The target is a monooxygenase from Alphaproteobacteria, possibly a single domain of it. The site is formed by two helical stretches and nearby loops, and it mixes charged side chains with small hydrophobic patches. The binder is an antibody Fv.

Target: MGRVLAVVTYGLPEGTSREAAVQMFRDSIPRYMATEGLLRKNVLYREGLGGGAYLWESQEAAEAAYNPEWVAYMTEKYNQPPTVEFYEMPITMDREYDTVYDEGAVADAAE

Starting Fv: VH: QVQLQQSGPELVRPGVSVKISCKGSGYTSKYDSFHWVKQSHAESLEWIGVIFLREGYTNYNQKFKDKATMTVDISSSTAYLELARLTSEDSAIYYCARPLPNTLILAYWGQGTLVTVSS VL: DIVMTQTPKFLLVSAGDKVTITCKASQSIVFFLTWYQQKPGQSPKLLIYYASNRHTGVPDRFTGSGYGTDFTFTISTVQAEDLAVYFCQQDFDTPMTFGGGTKVEIK

Folding the sequences together gives this model.
């Protein structure tokens, strides 16, 4: 029942510059800032490929977000359907903010 | 029920700044945001930008980035729009709006604030 | 920026007439399109979102359809209180942009 990572990838049209891709990503920020249950999104880029690492507060939140509207949005924006892989995230170590999330510690405290 | 109450009309001279307000319901959702929209004529609406209440994140229409500054006061659930170095082209009705949850669909609108720039 | 081209700019109709307004986007916005009504002296009011979904409390005579670039808004039987300016708007990409509006007058 803990946090979930969704790794999303999609191809970029041939010849898309890094600057053009980053602007497409930037234009999407308000949509993801409005999205409930999304704790963090890391946008991923390499030549020919865009993506995101989405940290969700729960599996339910992640599954609700992967819906027909979002798929239509992504497919139209990038001209390809996205590939989505889900991973459980039982432990998060964040050295930037000096925090550790451990689902085992949360479960033990609730007992 | 979501309600948005904006500050009253402003009559100002060219070159000054004006700051208008929009007070929302007093709740504190992490995902709450305020949008600002300019209406220059009955048939001219322009999106100025969005500000997210808790994070303070802003996204501006590039056309307005040197004209408008959006801020929020979380404790009072109030959004502010400041317009700098006013000219006659800035005379308009300015609306705040809030979206349906989880969307960018602007469902709730303030009554509008008329800003008139006169010589 | 995504340009929203709205036609016609003006309609003079009789009560009971069918009103049809079109909105064309300069690129596909899928169904991320909203229709607003703005009566004289009032704020915009949300009528339809995601091209075809009526917002709560909106009468059945207001409908929307479309996908991609071409969108249609219809008032099946116009009433006197429908005198307003109608706007389309996209939220597919920022900046969010509006159509130029359609003024509907009832004679």
């Amino acid at each position: 029942m803990g946090r979930v990572l969704a790794v999303v990838t999609y191809g970029l049209p041939e010849g898309t510059s890094r600057e053009a891709a980053v602007q497409m990503f930037r234009d999407s920020i308000p949509r993801y800032m409005a999205t409930e249950g999304l704790l963090r999104k890391n946008v991923l880029y390499r030549e020919g490929l865009g993506g995101g690492a989405y940290l969700w507060e729960s599996q339910e939140a992640a599954e609700a977000a992967y819906n027909p509207e979002w798929v239509a949005y992504m497919t139209e924006k990038y001209n390809q359907p996205p590939t989505v892989e889900f991973y459980e995230m039982p432990i998060t170590m964040d050295r930037e903010y000096d925090t550790v999330y451990d689902e085992g510690a949360v479960a033990d405290a609730a007992e | 029920q979501v309600q948005l109450q904006q500050s009253g009309p402003e009559l100002v001279r060219p070159g000054v700044s004006v700051k208008i307000s929009c007070k929302g319901s007093g709740y504190t959702s992490k995902y709450d945001s305020f949008h600002w929209v300019k209406q220059s004529h009955a048939e001219s609406l322009e999106w100025i930008g969005v500000i997210f209440l808790r994070e303070g994140y802003t996204n501006y229409n590039q056309k307005f980035k040197d004209k408008a500054t959006m801020t929020v006061d979380i404790s009072s659930s109030t959004a502010y729009l400041e317009l700098a170095r006013l000219t006659s082209e800035d005379s308009a009705i300015y609306y705040c709006a809030r979206p349906l949850p989880n969307t960018l669909i602007l469902a709730y609108w303030g009554q509008g604030t008329l800003v008139t720039v006169s010589s | 920026d995504i340009v929203m081209t709205q036609t016609p700019k003006f309609l003079l109709v009789s009560a009971g007439d069918k009103v049809t307004i079109t909105c064309k986007a300069s690129q596909s916005i899928v169904f991320f399109l909203t229709w607003y009504q703005q009566k004289p002296g009032q704020s915009p009011k949300l009528l339809i979102y995601y091209a075809s979904n009526r917002h709560t409390g909106v009468p059945d005579r207001f409908t929307g359809s479309g996908y991609g670039t071409d969108f249609t808004f219809t008032i099946s039987t116009v009433q006197a209180e429908d005198l307003a300016v109608y706007f389309c708007q996209q939220d597919f990409d920022t900046p969010m942009t509006f159509g130029g509006g359609t003024k509907v007058e009832i004679k």

All structures and binding effects here, however plausible, are computed rather than measured. Numbering runs sequentially along each chain. Binder residues are labelled heavy-chain or light-chain, and unlabelled residues are the target's.

## Light-chain 31 and 91

With light-chain F31I/D91G, the binder is predicted to grip less well than the starting design, which remains the current lead. Light-chain Phe31 gives up packing on Glu69 and Ala72, light-chain Asp91 loses its salt bridge and backbone hydrogen bond to Arg31, and the pose shifts. Either loss could be responsible.

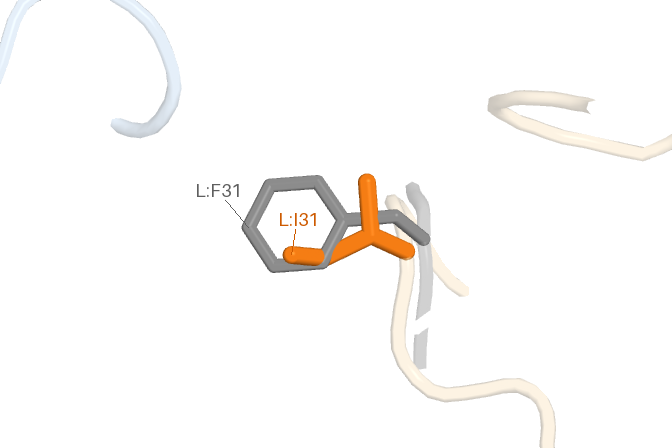
Light-chain F31I, with the old binder overlaid on the new pose, old side chain gray and new orange; no target residue (blue in other close-ups) is near enough to draw. In every panel, a dashed line is a polar contact in that particular model; the text goes by what most predictions agree on, which may be fewer bonds.

## Heavy-chain 57, light-chain 30

For heavy-chain Y57L with light-chain V30A, computed affinity is on par with the current lead, which stays. The leucine keeps Met33 but loses Ile29, while the alanine still touches Ala72 and Glu76. A new hydrogen bond from light-chain Tyr67 to Glu76 may compensate.

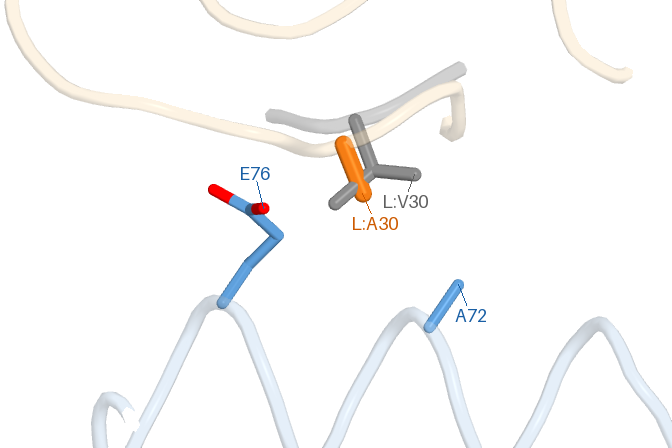
Light-chain V30A beside Ala72 and Glu76.

## Light-chain 92 and 94

Light-chain F92S/T94N seems to hurt modelled binding. In CDR-L3, serine gives up the phenylalanine's packing on Tyr73, Glu76 and Lys77, though its backbone bonds to Arg31. Asparagine touches Asp27 and Pro30 but lacks the threonine's hydrogen bond to the Asp27 backbone.

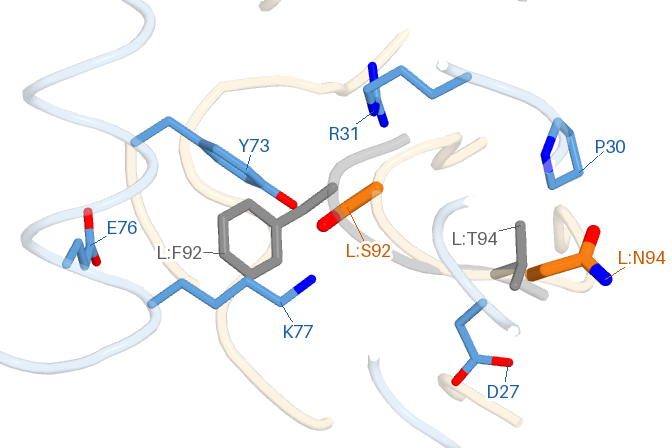
Light-chain F92S/T94N with Asp27, Pro30, Arg31, Tyr73, Glu76 and Lys77.

## Heavy-chain 52 and 57

Heavy-chain F52L/Y57R is predicted to be strongly affinity-lowering. The original CDR-H2 rings cover Ile29, Pro30, Met33 and Ala34, a hydrophobic patch that probably suits them better. The variant cannot be placed reliably, so its contacts are unknown.

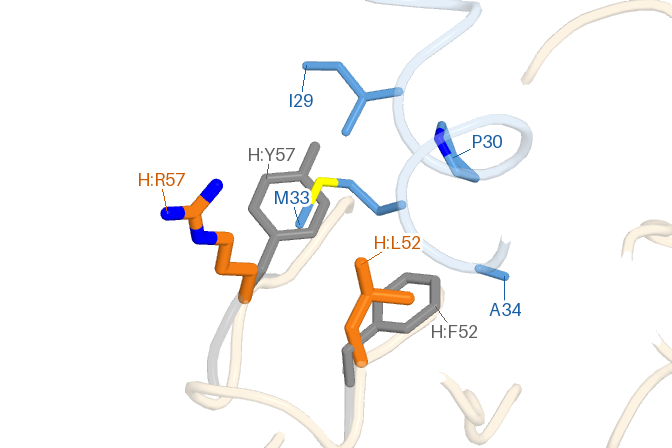
Heavy-chain F52L/Y57R with Ile29, Pro30, Met33 and Ala34.

## Light-chain 93

Light-chain D93N neither helps nor hurts predicted binding, and is not kept. The aspartate forms a salt bridge with Lys77 but sits close to Asp27. Asparagine hydrogen-bonds to Lys77 instead, so weaker attraction and relieved repulsion may cancel.

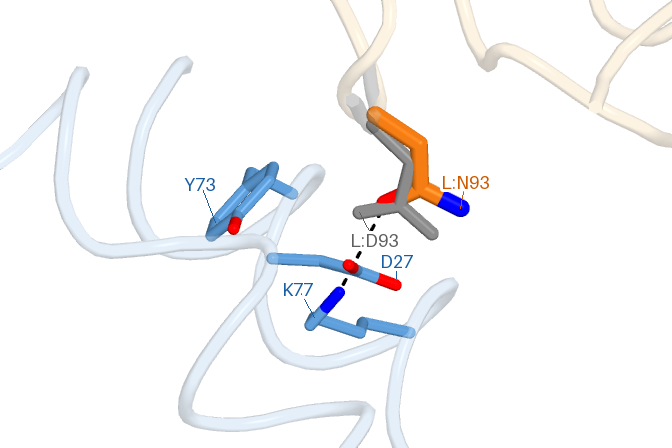
Light-chain D93N with Asp27, Tyr73 and Lys77.

## Light-chain 94

For light-chain T94E, the computed change in binding is a decrease. Glutamate packs on Asp27 and Pro30, but loses the hydrogen bond to the Asp27 backbone and brings two negative charges together, both likely costs.

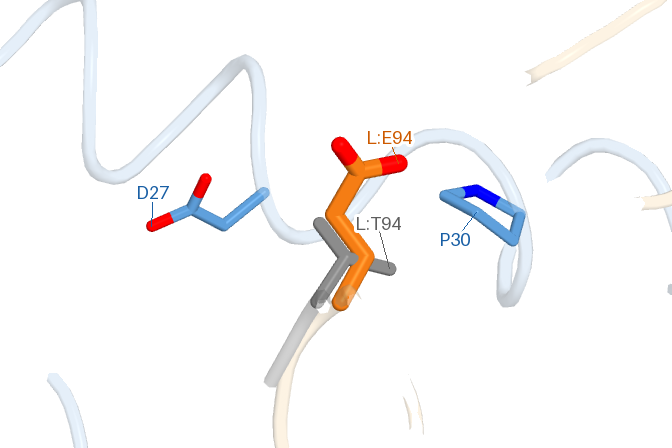
Light-chain T94E beside Asp27 and Pro30.

## Heavy-chain 59, light-chain 32

With heavy-chain N59Y and light-chain F32L, the binder is predicted to grip better, and this variant becomes the current lead. Where the asparagine touches only Pro30, tyrosine also lies against Arg26 and Ile29 and hydrogen-bonds to Asp27. The leucine keeps Tyr73 but loses Arg31. The tyrosine's reach is an appealing explanation, though neither replacement is tested alone.

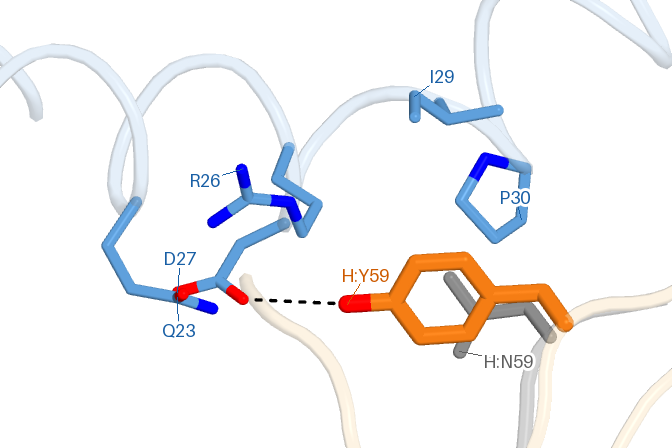
Heavy-chain N59Y with Gln23, Arg26, Asp27, Ile29 and Pro30.

## Light-chain 94 again

With light-chain T94E in this new background, computed affinity declines relative to the current lead. Glutamate now touches only Pro30, with no close approach to the Asp27 charge. The missing backbone hydrogen bond is common to both attempts, and so is the likelier cause.

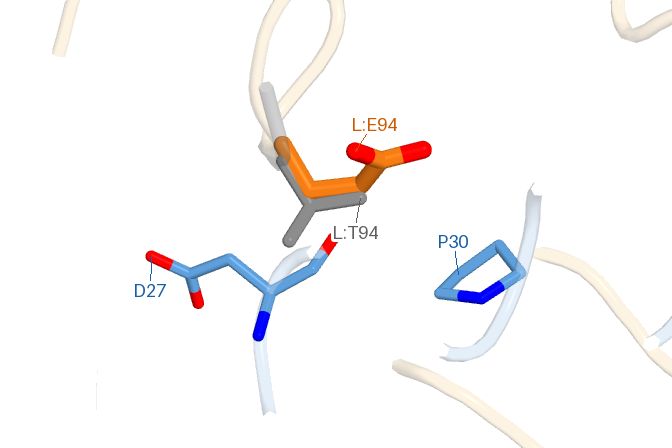
Light-chain T94E with Asp27 and Pro30.

## Heavy-chain 31

Heavy-chain Y31F appears to weaken modelled binding. The CDR-H1 ring still packs on Thr35 and Glu36, but the hydrogen bond to the Gly37 backbone disappears. Only a hydroxyl has been removed, so that bond probably matters.

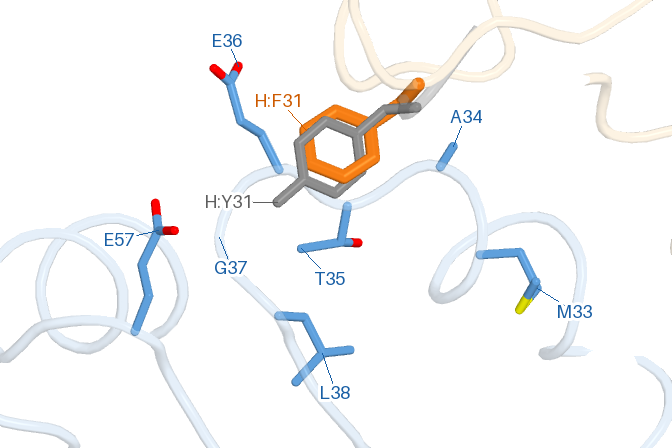
Heavy-chain Y31F with the target stretch from Met33 to Leu38, and Glu57.

## Heavy-chain 52

Heavy-chain F52W is predicted to be affinity-preserving, and the current lead stays. Tryptophan keeps Pro30 and Met33 but loses Ala34, and a few neighbouring contacts slip. A larger ring seems tolerated without adding anything.

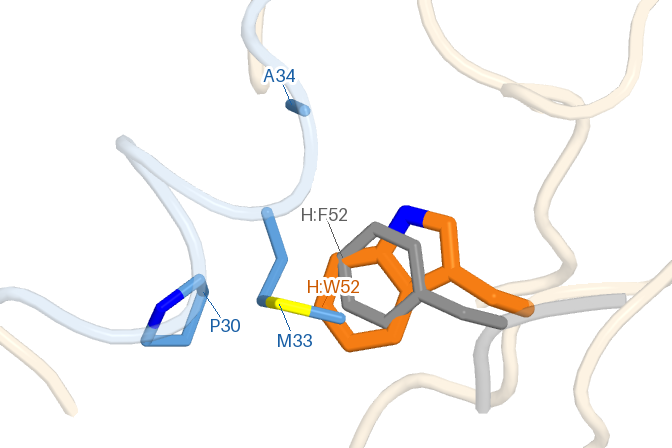
Heavy-chain F52W with Pro30, Met33 and Ala34.

## Heavy-chain 102, light-chain 28

Heavy-chain N102Y with light-chain S28Y hurts predicted binding badly. In CDR-H3, tyrosine still touches Glu36 but loses the asparagine's hydrogen bond to that backbone and its packing on Thr35. The light-chain tyrosine touches Glu76, as serine does. The contacts point toward the heavy-chain replacement without proving it responsible.

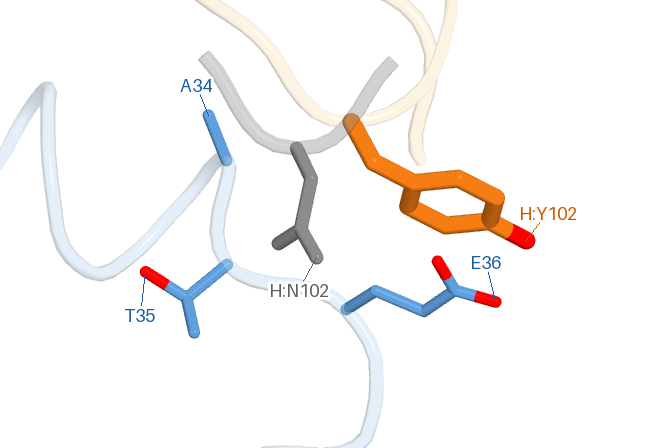
Heavy-chain N102Y with Ala34, Thr35 and Glu36.

## Light-chain 92

Light-chain F92T brings a large decrease in computed binding. Threonine keeps Tyr73 and gains a backbone hydrogen bond to Arg31, but cannot reach Glu76 or Lys77. Small gains nearby do not make up the difference, which suggests that the ring's broad packing is important.

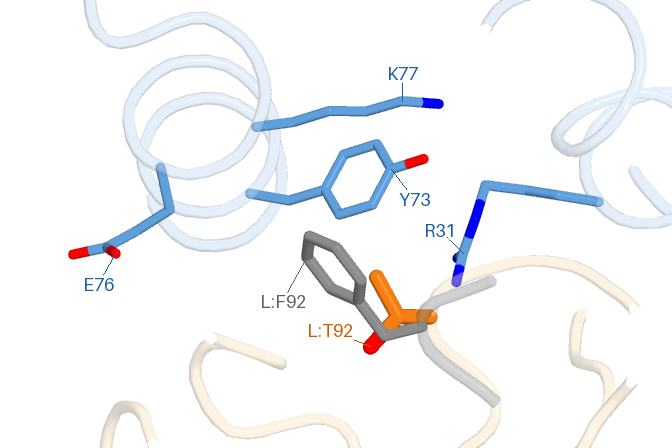
Light-chain F92T with Arg31, Tyr73, Glu76 and Lys77.

## Heavy-chain 104, light-chain 93

With heavy-chain L104E and light-chain D93Q, the predicted grip is far weaker. Glutamate keeps the leucine's contacts with Pro30 and Arg31 and hydrogen-bonds to the Arg31 backbone, but light-chain Asp91 loses its bonds to that arginine. Glutamine lets go of Lys77. Two salt bridges thus vanish together, plausibly explaining the drop.

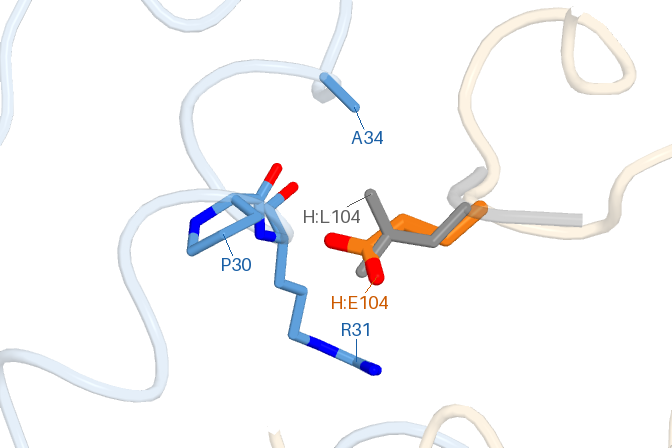
Heavy-chain L104E with Pro30, Arg31 and Ala34.

## Heavy-chain 102, light-chain 91

For heavy-chain N102D with light-chain D91S, computed affinity falls far below the current lead. The new aspartate loses the hydrogen bond to the Glu36 backbone and sits near that residue's negative charge. Serine only grazes Arg31, so the salt bridge goes, and heavy-chain Tyr31 also leaves the target loop. Any of these could contribute.

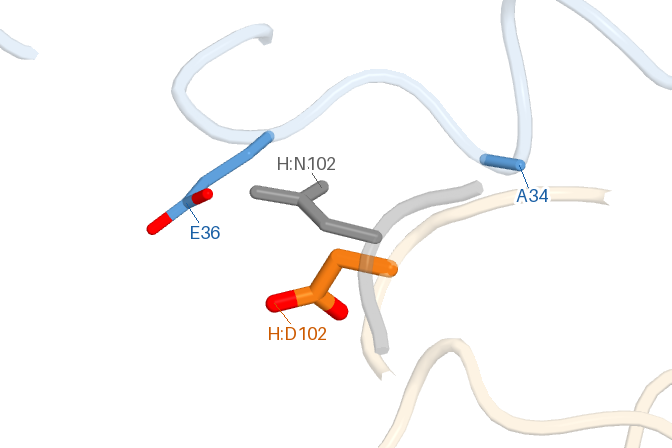
Heavy-chain N102D with Ala34 and Glu36, the old binder overlaid on the new pose.

## Light-chain 28 and 94

Light-chain S28K/T94S seems to help modelled binding, and becomes the current lead. Lysine packs on Glu76 as serine does, with no salt bridge, although its charge may suit that neighbour. Light-chain Ser94 keeps the hydrogen bond to the Asp27 backbone and adds a backbone-to-backbone bond and packing there, while leaving Pro30. Heavy-chain Tyr59 loses its Asp27 bond, and heavy-chain Phe52 leaves Pro30. Credit cannot be split between the replacements.

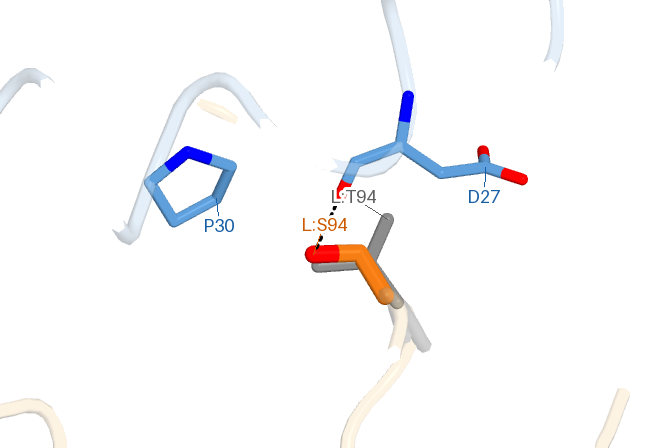
Light-chain T94S with Asp27 and Pro30.

## Heavy-chain 52 and 104

Heavy-chain F52L/L104I is predicted to lower affinity sharply. Leucine keeps Met33 but loses Ala34, isoleucine keeps Arg31 but loses Pro30, and hydrogen bonds to Gly37 and Asp27 go elsewhere. Since tryptophan also loses Ala34 without harm, that contact alone is unlikely to explain the result. Shape may matter at both positions.

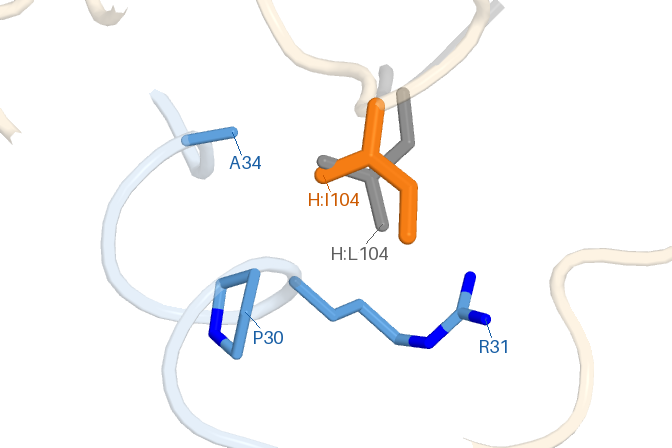
Heavy-chain L104I with Pro30, Arg31 and Ala34.

## Heavy-chain 55

Heavy-chain E55R helps predicted binding and becomes the current lead. Neither side chain holds a lasting target contact. Light-chain Ser94 gains Pro30 and heavy-chain Tyr59 loses packing on Arg26, which hardly explains the gain. Longer-range attraction to this acidic target is one possibility.

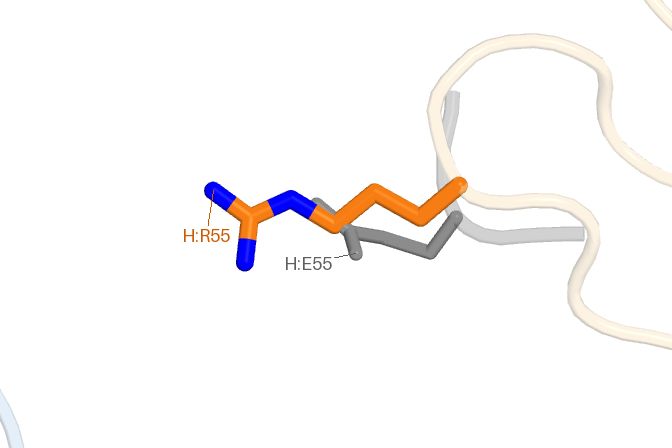
Heavy-chain E55R, with no target residue near enough to draw.

## What the target wants

The best design carries heavy-chain E55R/N59Y and light-chain S28K/F32L/T94S. It is predicted to bind far better than the start, with a confidently modelled interface.

Final Fv: VH: QVQLQQSGPELVRPGVSVKISCKGSGYTSKYDSFHWVKQSHAESLEWIGVIFLRRGYTYYNQKFKDKATMTVDISSSTAYLELARLTSEDSAIYYCARPLPNTLILAYWGQGTLVTVSS VL: DIVMTQTPKFLLVSAGDKVTITCKASQKIVFLLTWYQQKPGQSPKLLIYYASNRHTGVPDRFTGSGYGTDFTFTISTVQAEDLAVYFCQQDFDSPMTFGGGTKVEIK

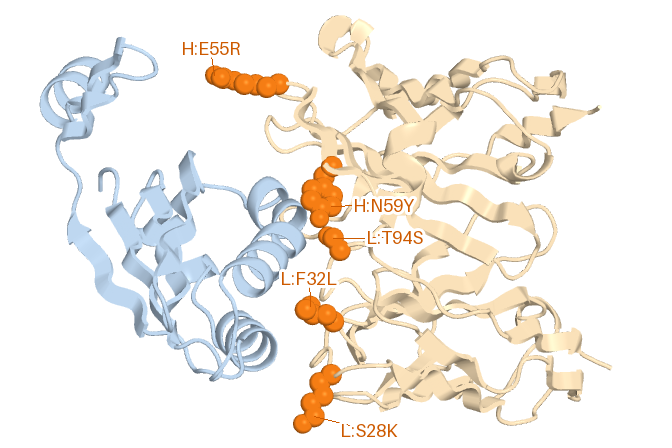
The final complex, target pale blue and binder pale orange, with side chains that differ from the start as orange spheres.

The predictions favor aromatic rings on the helices. The clearest case is light-chain Phe92 across Tyr73, Glu76 and Lys77. Heavy-chain 52 takes phenylalanine or tryptophan over Met33, and heavy-chain Tyr59 on Ile29 and Pro30 belongs to an improving pair.

They also favor hydrogen bonds to the target's backbone: heavy-chain Tyr31 to Gly37, heavy-chain Asn102 to Glu36, and a small hydroxyl residue at light-chain 94 to Asp27. Around Arg31, light-chain Asp91 and heavy-chain Leu104 look worth keeping, though they, like heavy-chain Asn102, are only ever changed in pairs. Light-chain 93 can meet Lys77 with aspartate or asparagine.

Positive charge at the rim, at heavy-chain 55 and perhaps light-chain 28, appears welcome. The predictions argue against adding acids beside Asp27 or Glu36, removing the backbone hydrogen bonds, or shrinking the rings at light-chain 92 and probably heavy-chain 52.